Interviewer: The target is a DUF4250 domain-containing protein from Bacteroidales.

Its sequence is: MDYLPKNPAILVSSVNMLLRDEEFDTLESLCYHFNEDVEKLKAYLHDAGYVYSEEQHQFRPIGFDD

The starting nanobody, numbered sequentially along the chain, is: EVQLVESGGGLVQAGGSLRLFCAASGFTVSSYFISWLRQAPGKRREWVALISLLGITFYADSVKDRFTISRDNAKNTVSLQMNSLKPEDTAIYFCARLKPGAYSVSGSSFDYWGQGTQVTVSS

In silico complex, binder last:
Amino acid sequence: MDYLPKNPAILVSSVNMLLRDEEFDTLESLCYHFNEDVEKLKAYLHDAGYVYSEEQHQFRPIGFDD
Amino acid sequence: EVQLVESGGGLVQAGGSLRLFCAASGFTVSSYFISWLRQAPGKRREWVALISLLGITFYADSVKDRFTISRDNAKNTVSLQMNSLKPEDTAIYFCARLKPGAYSVSGSSFDYWGQGTQVTVSS
């Protein structure tokens, strides 16, 4: 995968897969590899309705852990 | 002054449909997450549906595939199309605005609420 998808749902599934499969230990290392800003990625996905769980190393729909 | 006003509630037979509207004033609906919640008699208020800033929609499992939330930016409204209604959908339906930066849909995550509109589904 040479670049991250732009569609929010596809972006979430791709990032979550890469983190789950331990291709990257942290969201920061993933973003460094793809030349992406961590805080911009989090803000973009939050505006779409997805929140990052630091404990689980995964993006989830808002309200998933409620 | 921020206000949310729900309308479109009523009495409908099971299997029927209703469309609810949430008219917003004092803010732009596309600048906030807007949610529908409902409260049945004797029960806690439950989250029903949400539309994000980017227009992505999320639903509680109990209403998925039967309800559709949508936003009309020109009219500054959010609506809830409710199809295949069941008696258990009977409740007061509220429209609410999510606090900026909220990470959950708990009741404390909303800063403004409408007064609600009654939906009654008869068997």

Designer: All structures and binding outcomes here are computed predictions, not measurements.

Interviewer: The first mutant pairs S52Y with F58S in the binder's CDR2 loop. Ser52 hydrogen-bonds to the backbone of target Asp47 and Ala48 and rests on Ala48, while Phe58 covers target Ala48, Gly49, Tyr50 and Pro61. Could these edits cost the binder some of its grip?

Designer: Yes, the predicted grip loosens greatly, and no reliable bound arrangement emerges. Tyrosine may crowd a tight spot while serine strips away a broad hydrophobic contact, but their effects can't be separated here. The starting design remains the parent.

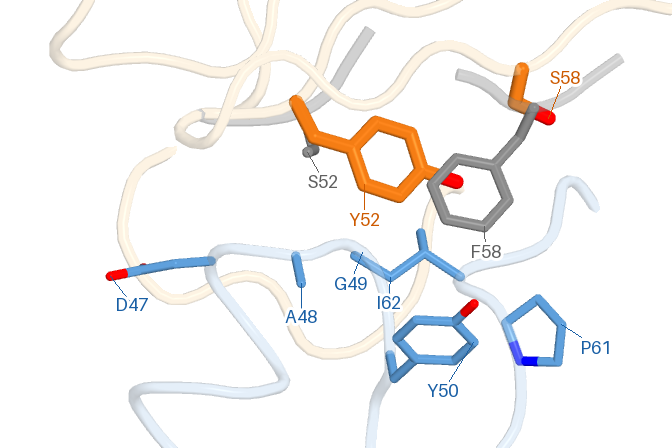
S52Y and F58S near target Asp47, Ala48, Tyr50 and Pro61, with old side chains gray, new ones orange and target residues blue. The close-ups each come from a single predicted structure, whose polar contacts are dashed; a bond that most other predictions lack is treated as absent in the text.

Interviewer: Binder Leu53, also in CDR2, lies against target Asp47, and their backbones share a hydrogen bond. What is your best estimate: does L53H strengthen, weaken or preserve binding?

Designer: It weakens it sharply, by this estimate, so the parent stays. The mutant has no dependable placement from which to read contacts. A rigid ring may fit beside this target helix less easily than leucine does.

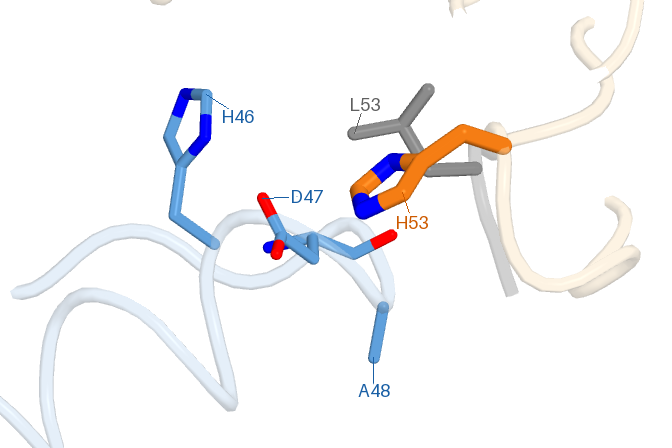
L53H laid onto the parent's pose, beside target His46, Asp47 and Ala48.

Interviewer: If that same leucine on target Asp47 were changed by L53N, would binding suffer?

Designer: Yes, predicted binding suffers, and leucine stays. Asn53 only grazes target Asp47, the backbone hydrogen bond is gone, and binder Leu54 comes away from target Tyr44. The polar amide seems to support this stretch of loop less well.

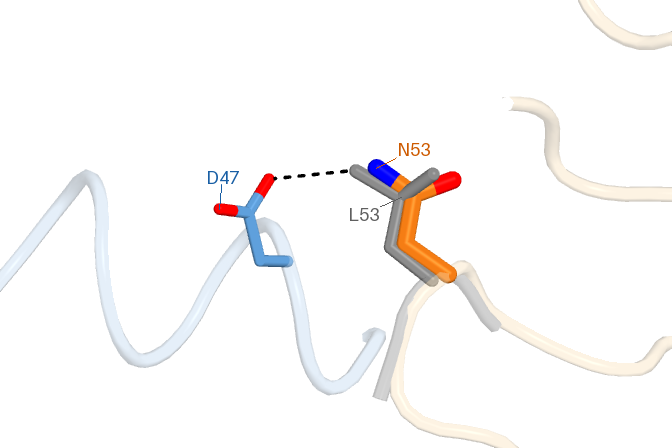
L53N beside target Asp47.

Interviewer: Binder Phe58 spreads over target Ala48, Gly49, Tyr50 and Pro61. Would F58T on its own disrupt binding?

Designer: Yes, modelled binding is badly disrupted, and the edit is dropped. No convincing complex forms, so the reason is an inference: threonine is probably too short and polar to cover the surface that the phenyl ring spans.

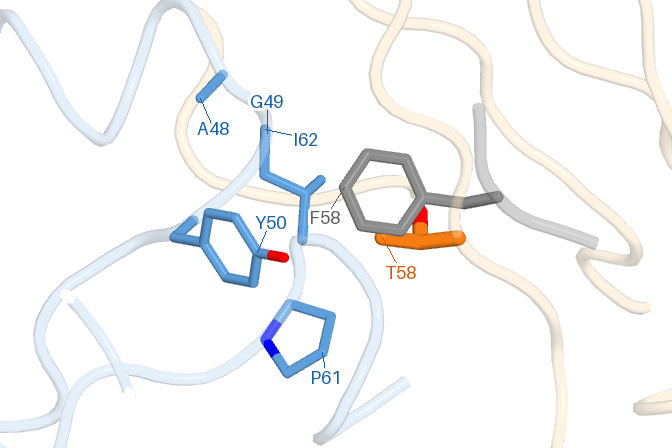
F58T with target Ala48, Gly49, Tyr50, Pro61 and Ile62.

Interviewer: L53S puts a small hydroxyl side chain where binder Leu53 meets target Asp47. Does that improve binding?

Designer: No, it makes predicted binding worse, and the parent is unchanged. Ser53 hydrogen-bonds to the backbone of target Asp47, but the packing and the bond between backbones disappear. Binder Phe33 also loses target Ile62, and binder Leu54 loses target Tyr44, suggesting that the shorter side chain lets the interface shift.

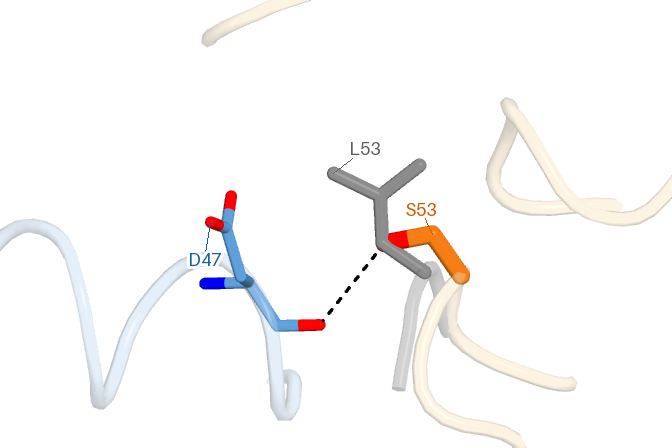
L53S next to target Asp47.

Interviewer: Could L53K, which replaces the leucine against target Asp47 with a long, charged side chain, cost the binder some grip?

Designer: No, the predicted grip tightens. Lys53 keeps both the packing and the backbone hydrogen bond with target Asp47, and adds a salt bridge to it. Its methylene chain probably does leucine's job while its positive tip pairs with the carboxylate. This mutant becomes the parent.

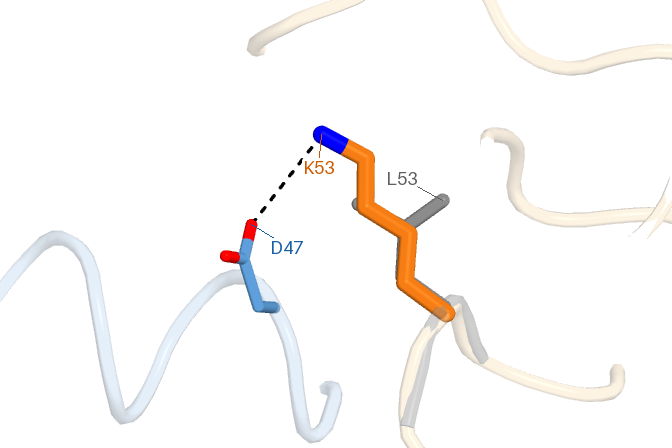
L53K beside target Asp47.

Interviewer: In CDR3, binder Tyr103 rests on Val51, in a target strand. Would you estimate that Y103E strengthens, weakens or preserves binding?

Designer: It strengthens it, by this estimate, and Y103E joins L53K in the parent. Glu103 rests on the same target valine and shows no new salt bridge or hydrogen bond, so the contacts don't explain the gain.

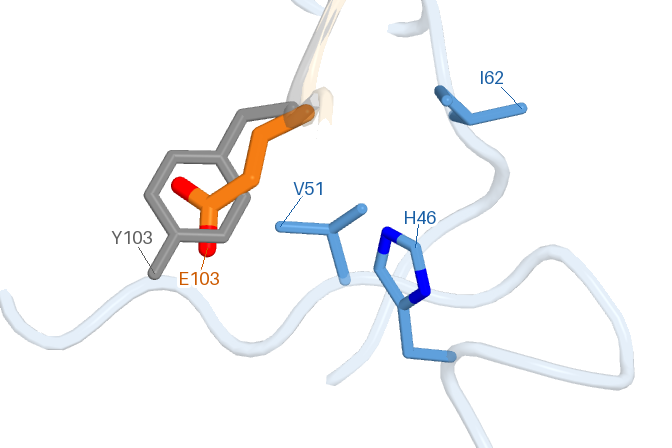
Y103E with target His46, Val51 and Ile62.

Interviewer: Binder Ser52 sits against target Ala48 and hydrogen-bonds to the backbone there and at Asp47. If S52H were made, would binding suffer?

Designer: Yes, it is predicted to suffer severely, and serine stays. The mutant finds no trustworthy position on the target. Serine's hydroxyl reaches the target backbone from very close range, so a ring probably both breaks those bonds and runs out of room. That could apply to the earlier tyrosine too.

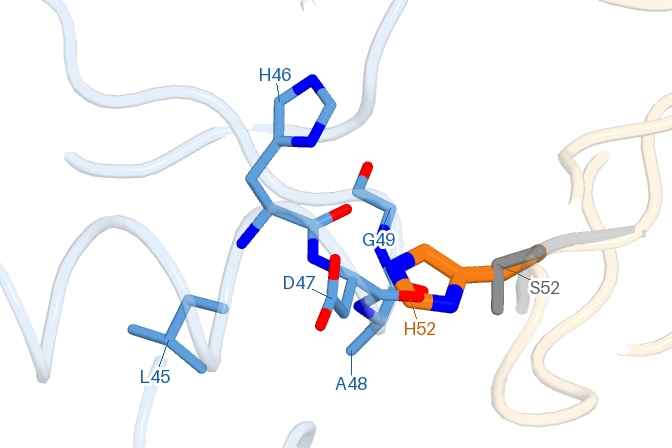
S52H laid onto the parent's pose, with target Leu45 through Gly49.

Interviewer: With Lys53 and Glu103 now in the binder, Phe58 still covers target Ala48, Gly49, Tyr50 and Pro61. Would F58T disrupt binding in this parent?

Designer: Yes, computed binding is again heavily disrupted, so phenylalanine remains. Thr58 merely brushes target Pro61 and Ile62. Binder Val105 gains packing against target Asp66, but that apparently can't make up for uncovering the patch beneath the ring.

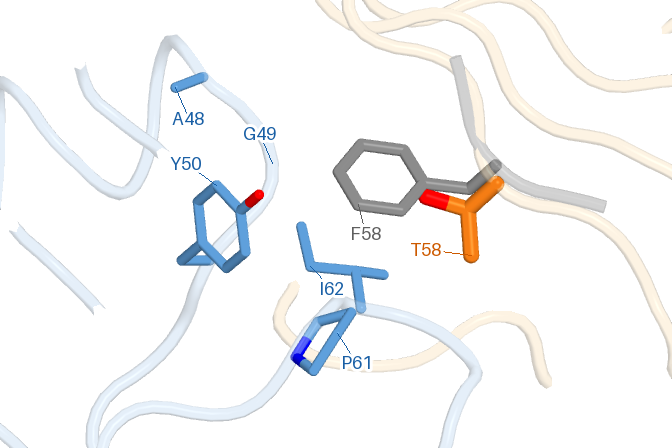
F58T near target Ala48, Gly49, Tyr50, Pro61 and Ile62.

Interviewer: Binder Glu103 lies on target Val51, and binder Ser104 lightly touches target Ile62, Gly63 and Asp66. Does combining E103Y with S104T improve binding?

Designer: No, predicted binding gets worse, and neither edit is kept. Tyr103 now leans on target His46, and Thr104 on target Asp66. Undoing the favorable glutamate plausibly contributes, but threonine's own effect is unknown.

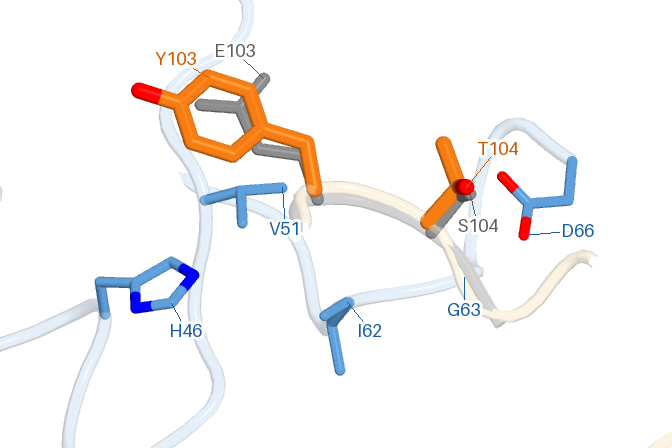
E103Y and S104T with target His46, Val51, Ile62 and Asp66.

Interviewer: Another mutant combines F58L and G107L. Binder Phe58 spans target Ala48 through Tyr50 and Pro61, while Gly107 in CDR3 has no lasting target contact. Could the pair cost some grip?

Designer: Yes, the modelled grip loosens a great deal, and the parent stands. Leu58 retains only target Pro61, Leu107 makes no steady contact either, and binder Ile56 loses a contact with target Pro8. Hydrophobic character alone may be insufficient at position 58, although replacing a flexible glycine could also strain CDR3.

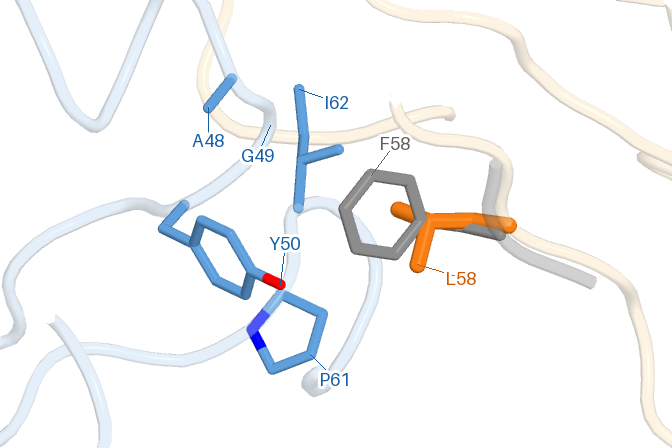
F58L with target Ala48, Gly49, Tyr50, Pro61 and Ile62.

Interviewer: Binder Ser104 skims the target loop residues Ile62, Gly63 and Asp66. What is your estimate for S104N: stronger, weaker or preserved binding?

Designer: Weaker, by this estimate, so serine stays. Asn104 makes only glancing contact with target Ile62 and Asp66, while binder Val105 gains packing against target Gly63 and Asp66. These contacts offer no clear reason for the loss.

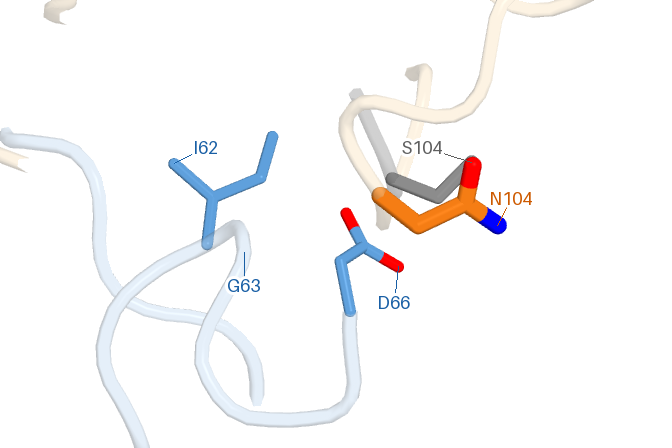
S104N near target Ile62, Gly63 and Asp66.

Interviewer: In CDR3, binder Ser106 just reaches target Asp66, and binder Phe110 has no steady contact with the target. If S106R and F110Y were made together, would binding suffer?

Designer: No, binding is actually predicted to improve, and both edits enter the parent. Arg106 lies against target Asp66, binder Ser104 gains a hydrogen bond to that aspartate, and binder Val105 settles onto target Gly63. Arginine suits an acidic neighbor, though no salt bridge appears. Tyr110 still lacks a steady contact but might help shape the loop, so neither edit gets sole credit.

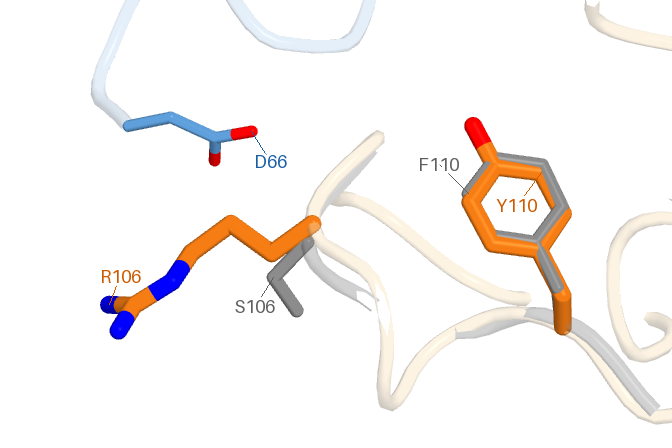
S106R and F110Y with target Asp66.

Interviewer: F58M puts a flexible hydrophobic chain in place of the binder's ring over target Ala48, Gly49, Tyr50 and Pro61. Would that disrupt binding?

Designer: Yes, expected binding falls, and the edit is set aside. Met58 keeps target Gly49, Tyr50 and Pro61 but loses Ala48. The setback is milder than threonine's in earlier parents, which fits the idea that coverage of the whole patch matters.

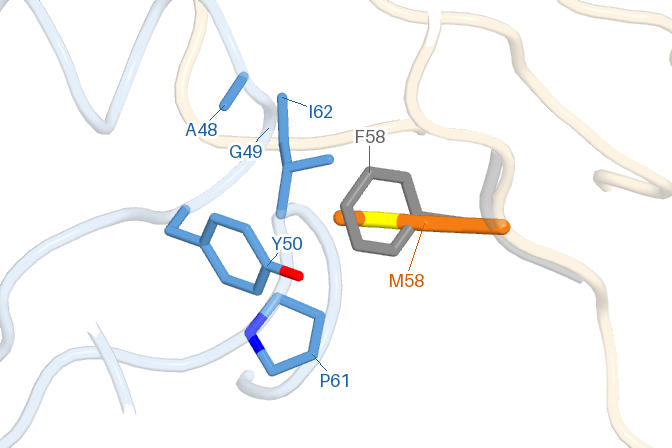
F58M beside target Ala48, Gly49, Tyr50, Pro61 and Ile62.

Interviewer: Binder Ser52 bonds to the target backbone at Asp47 and Ala48. Binder Leu54 nestles against target Tyr44, Asp47 and Ala48, with its own backbone bond to Asp47. Does S52K together with L54K improve binding?

Designer: No, predicted binding is far worse, with no credible docked structure, and the parent holds. Lysine may be too large at position 52 or a poor substitute for leucine's packing at 54. Either way, a nearby aspartate doesn't guarantee that positive charge helps.

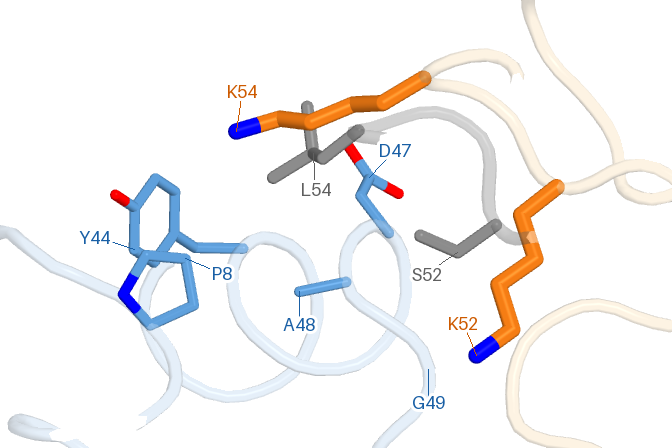
S52K and L54K with target Pro8, Tyr44, Asp47, Ala48 and Gly49.

Interviewer: Binder Ile56, in CDR2, touches target Ala48. Could I56L cost the binder some grip?

Designer: No, the predicted grip stays about as before. Leu56 keeps target Ala48 and also reaches Pro8 and Tyr50, yet the wider contact brings no clear benefit. Either hydrophobic shape seems adequate, and the parent keeps isoleucine.

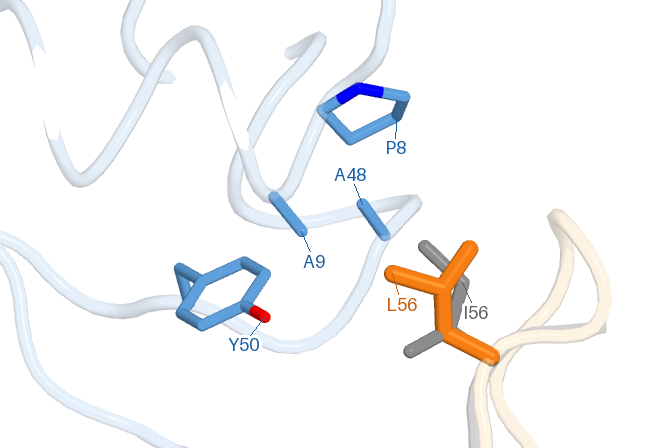
I56L among target Pro8, Ala9, Ala48 and Tyr50.

Interviewer: Binder Val105 sits on target Ile62 and Gly63, and its backbone hydrogen-bonds to target Asp66. By your best estimate, does V105A strengthen, weaken or preserve binding?

Designer: It weakens it greatly, by this estimate, so valine stays. Ala105 hardly reaches target Ile62 and Gly63, and both its backbone and binder Ser104 lose their hydrogen bonds to target Asp66. Binder Arg106 gains a salt bridge to that aspartate without rescuing the mutant. Valine's branches probably seat the loop so that those hydrogen bonds can form.

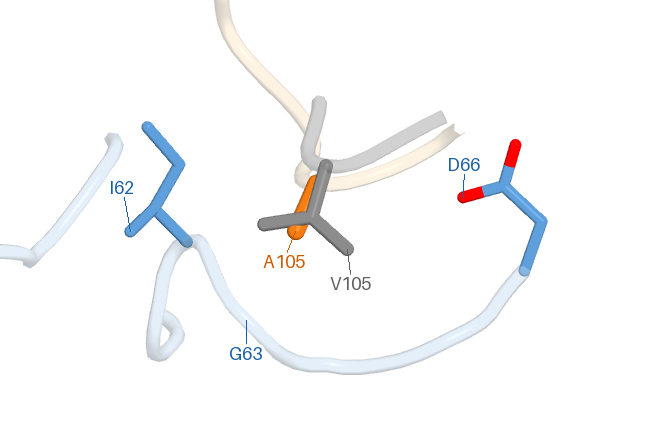
V105A near target Ile62, Gly63 and Asp66.

Interviewer: Binder Lys53 holds target Asp47 through packing, a backbone hydrogen bond and a salt bridge, and binder Ser104 hydrogen-bonds to target Asp66. If K53Y and S104K were made, would binding suffer?

Designer: Yes, modelled binding suffers badly, and neither edit is carried forward. Tyr53 still touches target Asp47 and Lys104 touches target Asp66, but their predecessors' polar bonds are gone. Binder Leu54 also loses target Tyr44, while binder Arg106 gains a backbone hydrogen bond to target Asp66. The lost bonds are a likely cause, though the blame can't be divided between the edits.

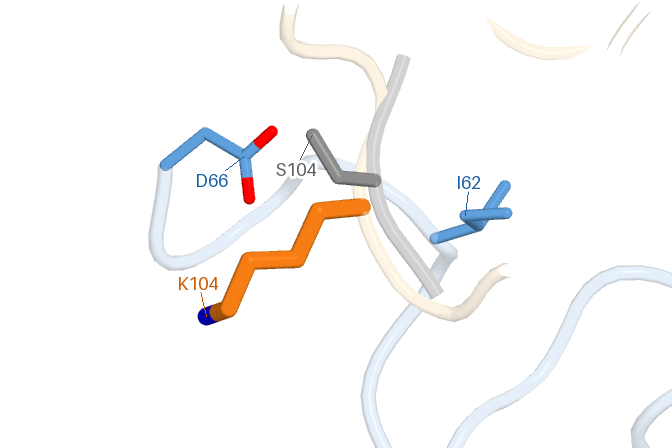
S104K with target Ile62 and Asp66.

Interviewer: Which design comes out best overall?

Designer: The parent carrying L53K, Y103E, S106R and F110Y. It is predicted to bind far better than the starting design, and its interface is modelled with confidence.

Its sequence is: EVQLVESGGGLVQAGGSLRLFCAASGFTVSSYFISWLRQAPGKRREWVALISKLGITFYADSVKDRFTISRDNAKNTVSLQMNSLKPEDTAIYFCARLKPGAESVRGSSYDYWGQGTQVTVSS

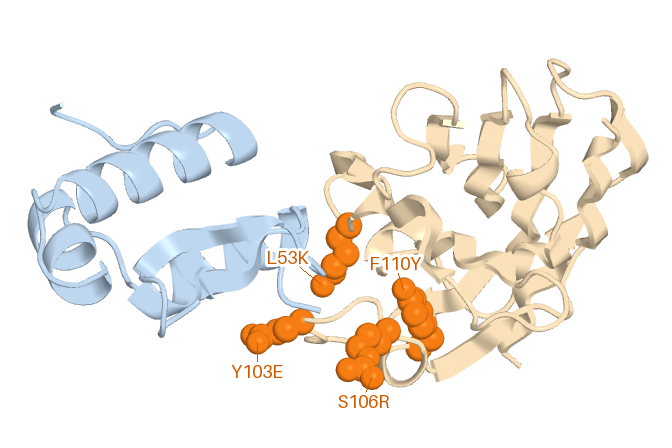
The whole final complex, with the target pale blue, the binder pale orange and the side chains changed by L53K, Y103E, S106R and F110Y as orange spheres.

Interviewer: What does this target want from a binder?

Designer: The predictions favor a CDR2 that fits closely against the target helix at Asp47 and Ala48. That means a small hydrogen-bonding serine at binder position 52 and a lysine at 53, which adds a salt bridge while preserving packing and backbone bonding. Binder Leu54 reaches target Tyr44, and position 56 accepts isoleucine or leucine. At binder position 58, phenylalanine's broad ring does best over target Ala48, Gly49, Tyr50 and Pro61.

In CDR3, they favor valine at 105 against target Ile62 and Gly63, with binder Ser104 and Arg106 around target Asp66. The arginine's benefit is seen only together with binder Tyr110, and glutamate is preferred to tyrosine at 103 for reasons the contacts leave open. Binder Phe33, Leu50 and Ala102 also contact the target, but no mutant tests them.

The predictions argue against bulk at binder position 52, rings or short polar side chains at 53, asparagine at 104, and smaller side chains at 58 or 105. Added charge appears most useful where the packing and hydrogen bonds around it survive.